# Editing a nanobody against a Nodosilinea DUF1830 protein

The starting design was a 122-residue nanobody, modelled against a DUF1830 domain-containing protein from Nodosilinea. All structures and changes in binding described here were computed, not measured.

Target sequence: MAYILSLLATESPTKSTPPLLCYHINDTCTTQIVRVMRASVCHFERIIFAGERILFEAFPDSYLEISSSLLGETLTSQIACRLLQVSEWAEA

Starting design: QVQLQESGGGLVQAGGSLRLSCAASGNTSRINFRGWYRQAPGKEREFVAGIIRPGFPFYADSVKGRFTISRDNAKNTVYLQMNSLKPEDTAVYYCAVRSPLPDDPYGSYRYWGQGTQVTVSS

Predicted complex (target, then binder):
């Protein structure tokens, strides 16, 4: 499942410098709630079931907040969106 | 520079199918995202489907199960197979690709096609 934030509404129809393109997979057995955060403001929230992928755009100073529930405890982690960018391995 | 040529749009009755194509030319070796957006009159341009370099496809909720994105890397072409079309799918469809900026680990260019009209009659 793919989801793109409406940040694109300000883009030129020619060459532009868009936000980061980011990718996340829930490779766990638990359901996650993911939030794209910037300066403590949630711009996008999604429930991600086990094995699902999301593709999203984010400002460079954004982070992804990942929450899951295990044995009645809520576990939350944060990852800078710069670390979630679509792979650049084939690019020099 | 990357140039995009869209094709495959047209008029179709509800329930019908169309296949869009987008051929890329120019400096295409660094493209890490190819996708389709659409814009209906009076609405903002919205994401429809995309595919990233490893080959993973992504879809907007409104088209999941009806549309399929695929690619042919040898032809530098991405396809959008649109089935079970509805009048709500009527829009100009735009191909888009992303290519990383030289010497900037966080930046990329996005290139747009000129658009192809899809009209679904009831």
């Amino acid at each position: 499942m793919a989801y793109i934030l409406s940040l694109l509404a300000t883009e030129s129809p020619t060459k532009s410098t868009p936000p980061l393109l980011c990718y996340h997979i829930n490779d766990t057995c638990t359901t996650q709630i993911v939030r794209v955060m910037r300066a403590s403001v949630c711009h996008f929230e999604r429930i991600i079931f086990a094995g699902e992928r999301i593709l999203f755009e984010a400002f460079p100073d954004s982070y992804l907040e990942i929450s899951s529930s295990l044995l009645g405890e809520t576990l939350t982690s944060q990852i800078a969106c710069r670390l979630l960018q679509v792979s650049e391995w084939a690019e020099a | 520079q990357v140039q995009l040529q869209e094709s495959g749009g047209g008029l179709v009755q509800a329930g019908g199918s169309l296949r869009l194509s987008c051929a890329a030319s120019g400096n295409t070796s660094r493209i890490n995202f190819r996708g389709w957006y659409r814009q209906a009159p009076g609405k903002e341009r919205e994401f429809v489907a995309g595919i990233i370099r490893p080959g993973f496809p992504f879809y907007a909720d409104s088209v999941k199960g009806r549309f399929t994105i695929s690619r042919d890397n040898a032809k530098n072409t991405v396809y959008l197979q649109m089935n079970s079309l509805k009048p709500e799918d009527t829009a100009v469809y735009y191909c888009a690709v992303r290519s990383p900026l030289p010497d900037d680990p966080y930046g990329s260019y996005r290139y747009w096609g000129q658009g192809t009209q899809v009209t679904v009659s009831s």

Residues are numbered sequentially along each chain, without an antibody numbering scheme.

The nanobody sat across the target's strands. In its CDR2 loop, Phe58 lay against target Ala2, Tyr23, Arg53, Ile54 and Leu55, with binder Ile52 and Phe56 sharing that patch. In CDR1, Phe33 covered target Leu21 and Leu55, and Asn32 met target Val86. In CDR3, Arg98 and Arg110 formed salt bridges with target Glu57. Each trial edited the best design so far, called the incumbent.

## Trial 1

With p.Tyr59Val, p.Arg98Lys, p.Tyr106Asp and p.Tyr109Lys, the binder was predicted to bind less readily. It could not be placed reliably, so its new contacts were unknown. Binder Arg98 had engaged both target Glu57 and the Pro19 backbone, which lysine may struggle to do, but no edit was tested alone.

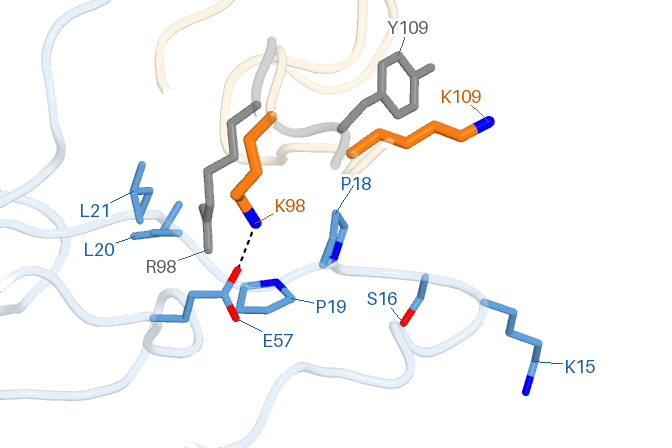
The edits p.Arg98Lys and p.Tyr109Lys, with old side chains gray, new ones orange, and target residues including Lys15, Pro19 and Glu57 blue. Only one of the repeated predictions is pictured each time, with dashes for its possible hydrogen bonds; some don't hold up in repeat predictions, and the text doesn't count them.

## Trial 2

The variant with p.Asn32Tyr, p.Arg53Trp, p.Phe56Gln and p.Arg110Gln showed essentially unchanged predicted binding. Binder Tyr32 reached target Glu88, Trp53 rested on target Glu91 and Ala92, and Gln56 hydrogen-bonded to target Arg53. Binder position 110 traded salt bridges with target Glu11 and Glu57 for contacts with Ser16 and Pro18. Gains and losses may have cancelled, and the incumbent stayed.

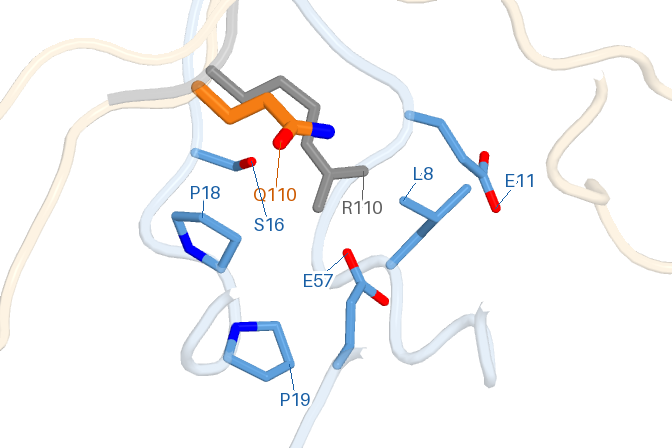
The edit p.Arg110Gln beside target Glu11, Ser16, Pro18 and Glu57.

## Trial 3

In predicted binding, p.Phe58Met was a large step backward from the incumbent. No dependable pose emerged. The binder's ring had spanned target Ala2, Tyr23 and Arg53 through Leu55. Methionine is also hydrophobic, so this patch probably favors a broad, rigid ring over a flexible chain.

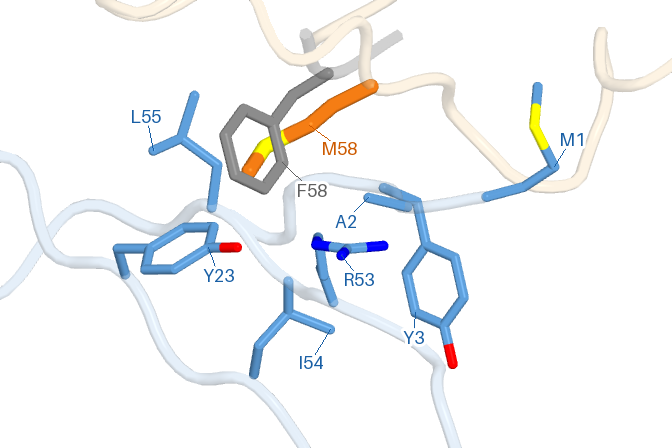
The edit p.Phe58Met among target Ala2, Tyr23, Arg53 and Leu55.

## Trial 4

With p.Arg98Tyr and p.Arg110Trp, computed binding improved relative to the incumbent. Binder Tyr98 nestled against target Leu20, Leu21 and Val86, hydrogen-bonding to Gln85 and the Leu21 backbone. Binder Trp110 also covered target Leu21 and bonded to the Pro19 backbone.

The pose shifted and the arginines' salt bridges vanished, but target Glu57 found a hydrogen-bond partner in binder Tyr37. Aromatics with a polar group seem suited to this mixture of leucines and exposed backbone. Both edits were carried forward.

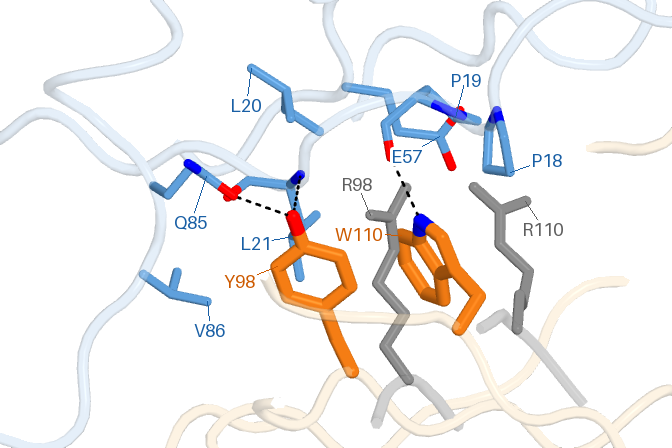
The edits p.Arg98Tyr and p.Arg110Trp near target Pro19, Leu20, Leu21 and Gln85.

## Trial 5

Carrying p.Phe33Trp, p.Phe56Tyr, p.Phe58Tyr and p.Pro100Leu, the binder formed a far weaker predicted interaction than the incumbent. Its placement was uncertain. The binder's phenylalanines had lain against the target's strands, whereas Pro100 had no regular partner. Larger, more polar rings may have fitted poorly, though the edits could not be separated.

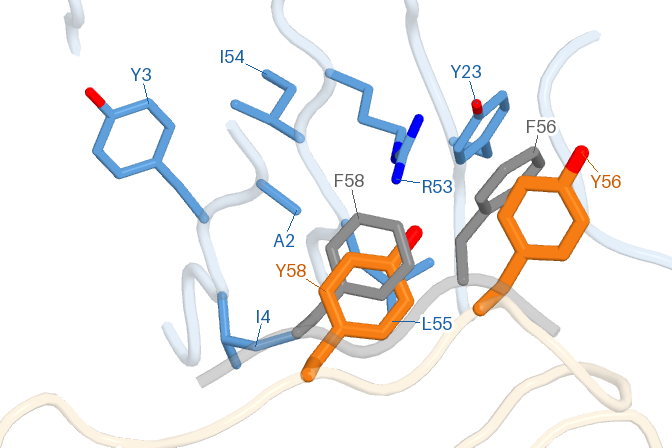
The edits p.Phe58Tyr and p.Phe56Tyr beside target Tyr23, Arg53 and Leu55.

## Trial 6

Given p.Asn32Arg, the binder was expected to bind less readily. Binder Arg32 kept asparagine's contacts with target Val86 and Ser87 and added a salt bridge to Glu88. The contacts did not explain the decline, a reminder that an extra charge pair need not help.

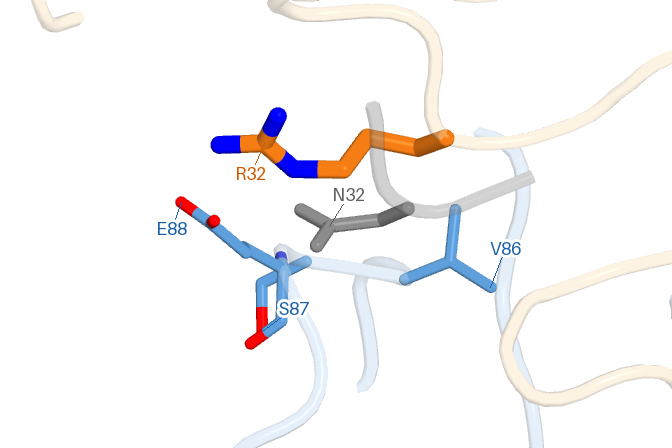
The edit p.Asn32Arg alongside target Val86, Ser87 and Glu88.

## Trial 7

The p.Pro100Ser variant showed better predicted binding. Proline had made no lasting contact, and serine only grazed target Glu88. Elsewhere, however, binder Asn32 gained a hydrogen bond to the target's Glu88 backbone, while binder Tyr106 gained contact with target Leu83 and a backbone hydrogen bond to Gln85. Removing proline's constraint may have let CDR3 settle. Ser100 joined the incumbent.

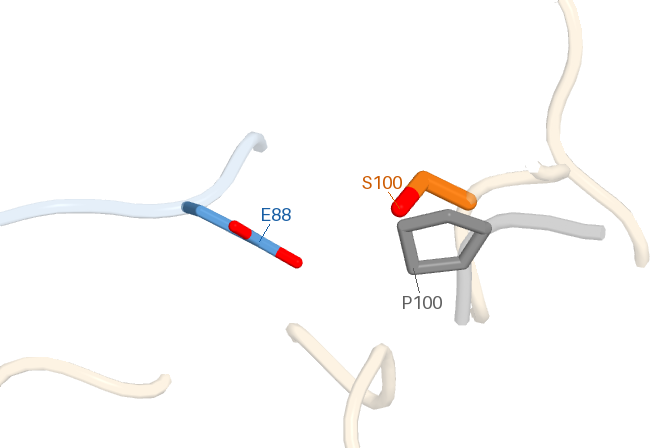
The edit p.Pro100Ser near target Glu88.

## Trial 8

For modelled binding, p.Tyr98Arg with p.Trp110Arg was a major step back from the incumbent. The pose shifted and the restored arginines paired with target Glu57 again, but binder position 98 lost target Leu20, Gln85 and Val86. This reversal of trial 4 suggested again that aromatic packing and hydrogen bonds outweighed salt bridges here.

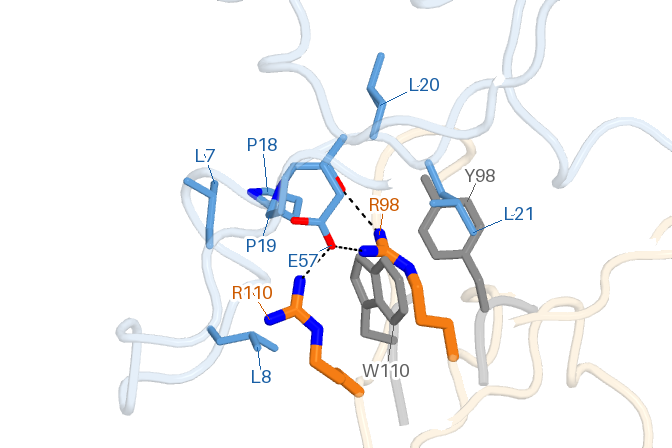
The edits p.Tyr98Arg and p.Trp110Arg near target Pro19, Leu21 and Glu57.

## Trial 9

After p.Pro54Lys, p.Phe56Asp, p.Pro57Leu and p.Ser108Tyr, predicted binding improved over the incumbent. Binder Ser108 had only brushed target Gln85, whereas Tyr108 lay along target Pro18, Pro19, Leu20 and Gln85 and hydrogen-bonded to the Pro18 backbone.

Binder Asp56 kept phenylalanine's contact with target Arg53, adding a salt bridge to it and a hydrogen bond to Tyr23. Binder position 54 moved from target Trp89 to Glu91, and binder Leu57 scarcely reached target Ala2. Broader packing and matched charges may both have contributed. All four edits were kept.

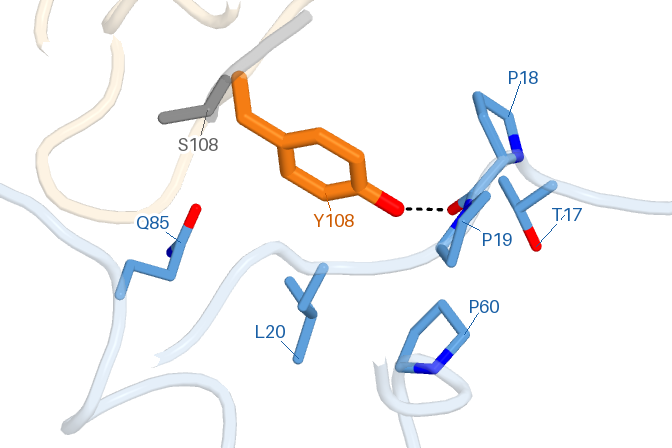
The edit p.Ser108Tyr beside target Pro18, Pro19, Leu20 and Gln85.

## Trial 10

Carrying p.Asn32Leu and p.Ile52Leu, the binder made a weaker modelled interaction than the incumbent. Binder Asn32 had by now been hydrogen-bonding to the target's Val86 backbone, which leucine's side chain cannot do. Binder Leu52 gained contact with target Val86 as binder Tyr98 lost it. New salt bridges, including those from binder Arg53 to target Glu88 and Glu91, apparently did not compensate.

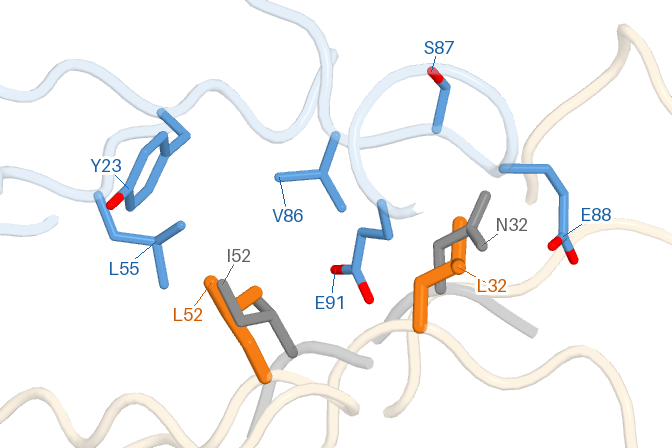
The edits p.Asn32Leu and p.Ile52Leu near target Tyr23, Val86 and Glu88.

## Trial 11

With p.Arg53Asn, p.Leu57Arg, p.Tyr98Ile and p.Trp110Asp, the binder was predicted to bind far less readily. No trustworthy arrangement was found. Losing the binder's rings over target Leu21, along with their hydrogen bonds, was a plausible cause, although the CDR2 edits may have contributed.

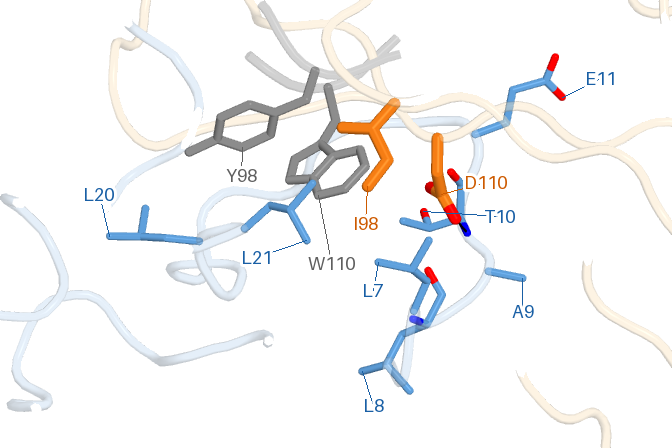
The edits p.Tyr98Ile and p.Trp110Asp with target Leu8, Glu11, Leu20 and Leu21.

## Trial 12

The variant combining p.Asp56Phe and p.Tyr98Arg showed much poorer computed binding. Its pose was unresolved. Both edits restored starting residues, removing the charge that had paired with target Arg53 and the ring that had covered target Leu20 and Leu21. Either loss could have mattered.

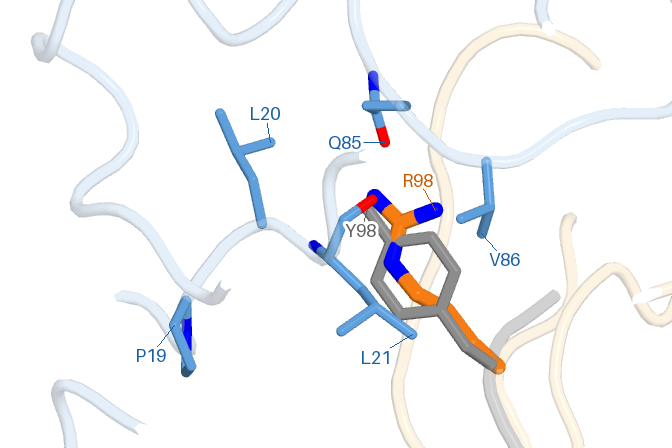
The edit p.Tyr98Arg, with the variant laid onto the earlier design's pose, near target Leu20, Leu21 and Gln85.

## Trial 13

In predicted binding, the set of p.Asn32Arg, p.Phe33Tyr, p.Tyr98Arg and p.Tyr106Trp fell far behind the incumbent. The complex was too uncertain to read new contacts. Binder Arg32 had already fared poorly alone, and replacing Tyr98 again removed a partner of target Leu21 and Gln85, making both reasonable suspects.

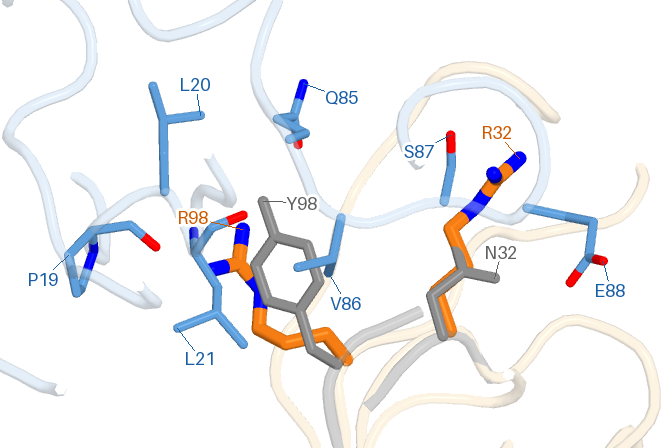
The edits p.Asn32Arg and p.Tyr98Arg, overlaid on the earlier design's pose, near target Leu21, Val86 and Glu88.

## Trial 14

Following p.Tyr98Arg, p.Ser100Pro, p.Tyr108Ser and p.Tyr109Val, modelled binding deteriorated sharply relative to the incumbent. In a shifted pose, binder Arg98 regained target Glu57, but Ser108 only skimmed target Pro19, and binder Trp110 lost its hydrogen bond there. Binder position 109 had no consistent contact before or after. Thinner aromatic cover over target Pro18 to Leu21 probably contributed, as may the returning proline.

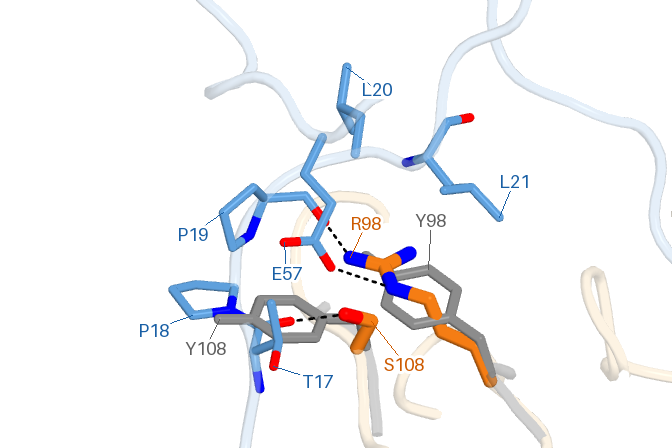
The edits p.Tyr98Arg and p.Tyr108Ser, with the old binder laid onto the new pose, near target Pro19, Leu21 and Glu57.

## Trial 15

Bearing p.Lys54Arg and p.Trp110Leu, the binder formed a much weaker predicted interaction than the incumbent. It had no well-defined placement. The first edit preserved positive charge near target Glu91, while the second removed the indole that had covered target Leu21 and bonded to the Pro19 backbone. Chemistry made the second the likelier cause, but it was not isolated.

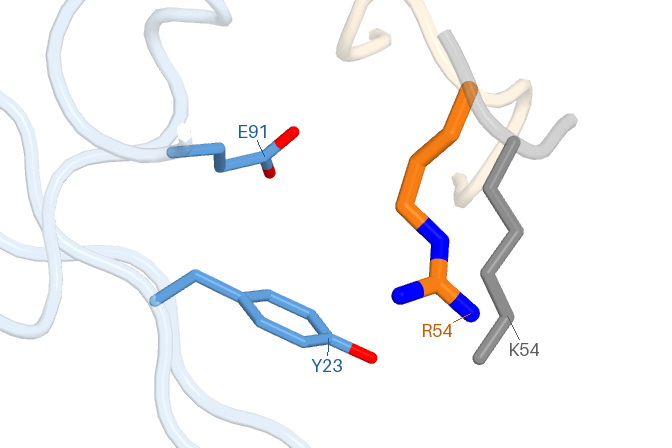
The edit p.Lys54Arg with target Tyr23 and Glu91.

## Trial 16

Given p.Asp56Glu and p.Tyr106Leu, the binder was expected to bind about as before. Binder Glu56 preserved the bonds to target Tyr23 and Arg53. Binder Leu106 still rested on target Arg82 and Leu83 and kept the hydrogen bond to Gln85, which came from the binder's backbone and so needed no ring. The incumbent was retained.

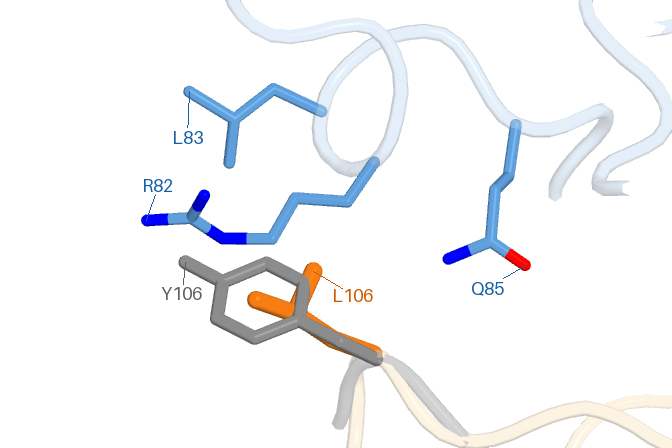
The edit p.Tyr106Leu beside target Arg82, Leu83 and Gln85.

## Trial 17

The p.Asn32Phe variant showed far poorer predicted binding. Binder Phe32 touched target Ser87 and Glu88 but lost asparagine's packing and hydrogen bond at Val86. Binder Tyr98 also lost target Val86, and binder Tyr106 lost target Leu83. A small polar residue seemed to fit this pose best, although tyrosine had been tolerated among other edits in the starting design.

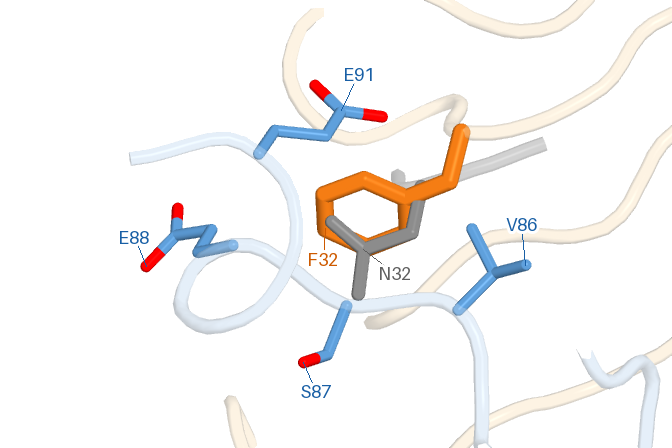
The edit p.Asn32Phe near target Val86, Ser87 and Glu88.

## Trial 18

In computed binding, p.Tyr106Phe with p.Tyr108Leu was a step backward from the incumbent. Binder Phe106 no longer held target Arg82, Leu83 or Gln85. Binder Leu108 kept target Gln85 but gave up Pro18 through Leu20, perhaps for lack of tyrosine's reach and hydroxyl. Since leucine had served at binder position 106, a missing hydroxyl alone would not explain the lost contacts there.

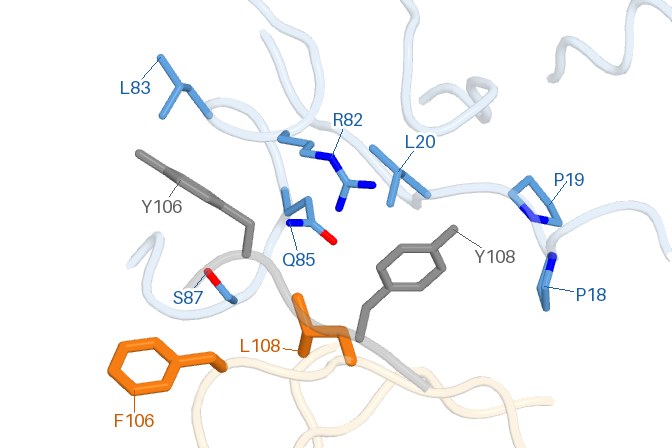
The edits p.Tyr108Leu and p.Tyr106Phe near target Pro18, Leu20, Arg82 and Gln85.

## The final design

The best design was the incumbent from trial 9: QVQLQESGGGLVQAGGSLRLSCAASGNTSRINFRGWYRQAPGKEREFVAGIIRKGDLFYADSVKGRFTISRDNAKNTVYLQMNSLKPEDTAVYYCAVYSSLPDDPYGYYWYWGQGTQVTVSS

It carried p.Pro54Lys, p.Phe56Asp, p.Pro57Leu, p.Arg98Tyr, p.Pro100Ser, p.Ser108Tyr and p.Arg110Trp. Its predicted binding was far better than the starting design's, with moderate confidence in the modelled interface.

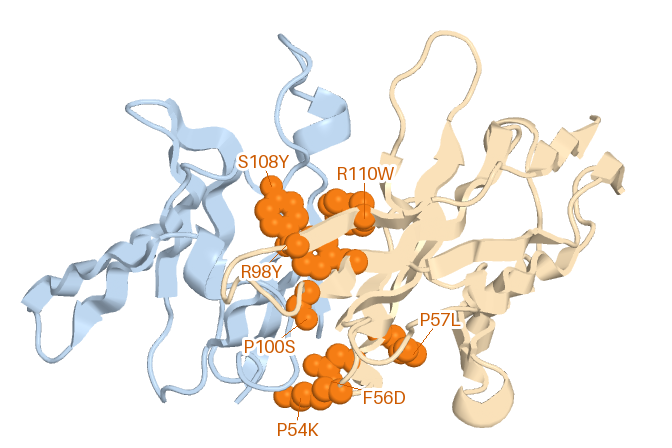
The whole final complex, with the target pale blue, the binder pale orange, and side chains that differ from the start as orange spheres.

## What this target wants

The predictions favored hydrogen-bonding aromatics along target Pro18 to Leu21, supplied by binder Tyr98, Tyr108 and Trp110, though these were only ever edited in groups. Single edits supported phenylalanine at binder position 58, against target Tyr23 and Leu55; asparagine at 32, beside target Val86; and serine over proline at 100. At binder position 56, either acidic residue complemented target Arg53, and at 106, either tyrosine or leucine covered target Arg82 and Leu83.

The predictions argued against trading the binder's Phe58 ring for a flexible chain, enlarging Asn32 in the final pose, or giving up the CDR3 aromatics for salt bridges with target Glu57.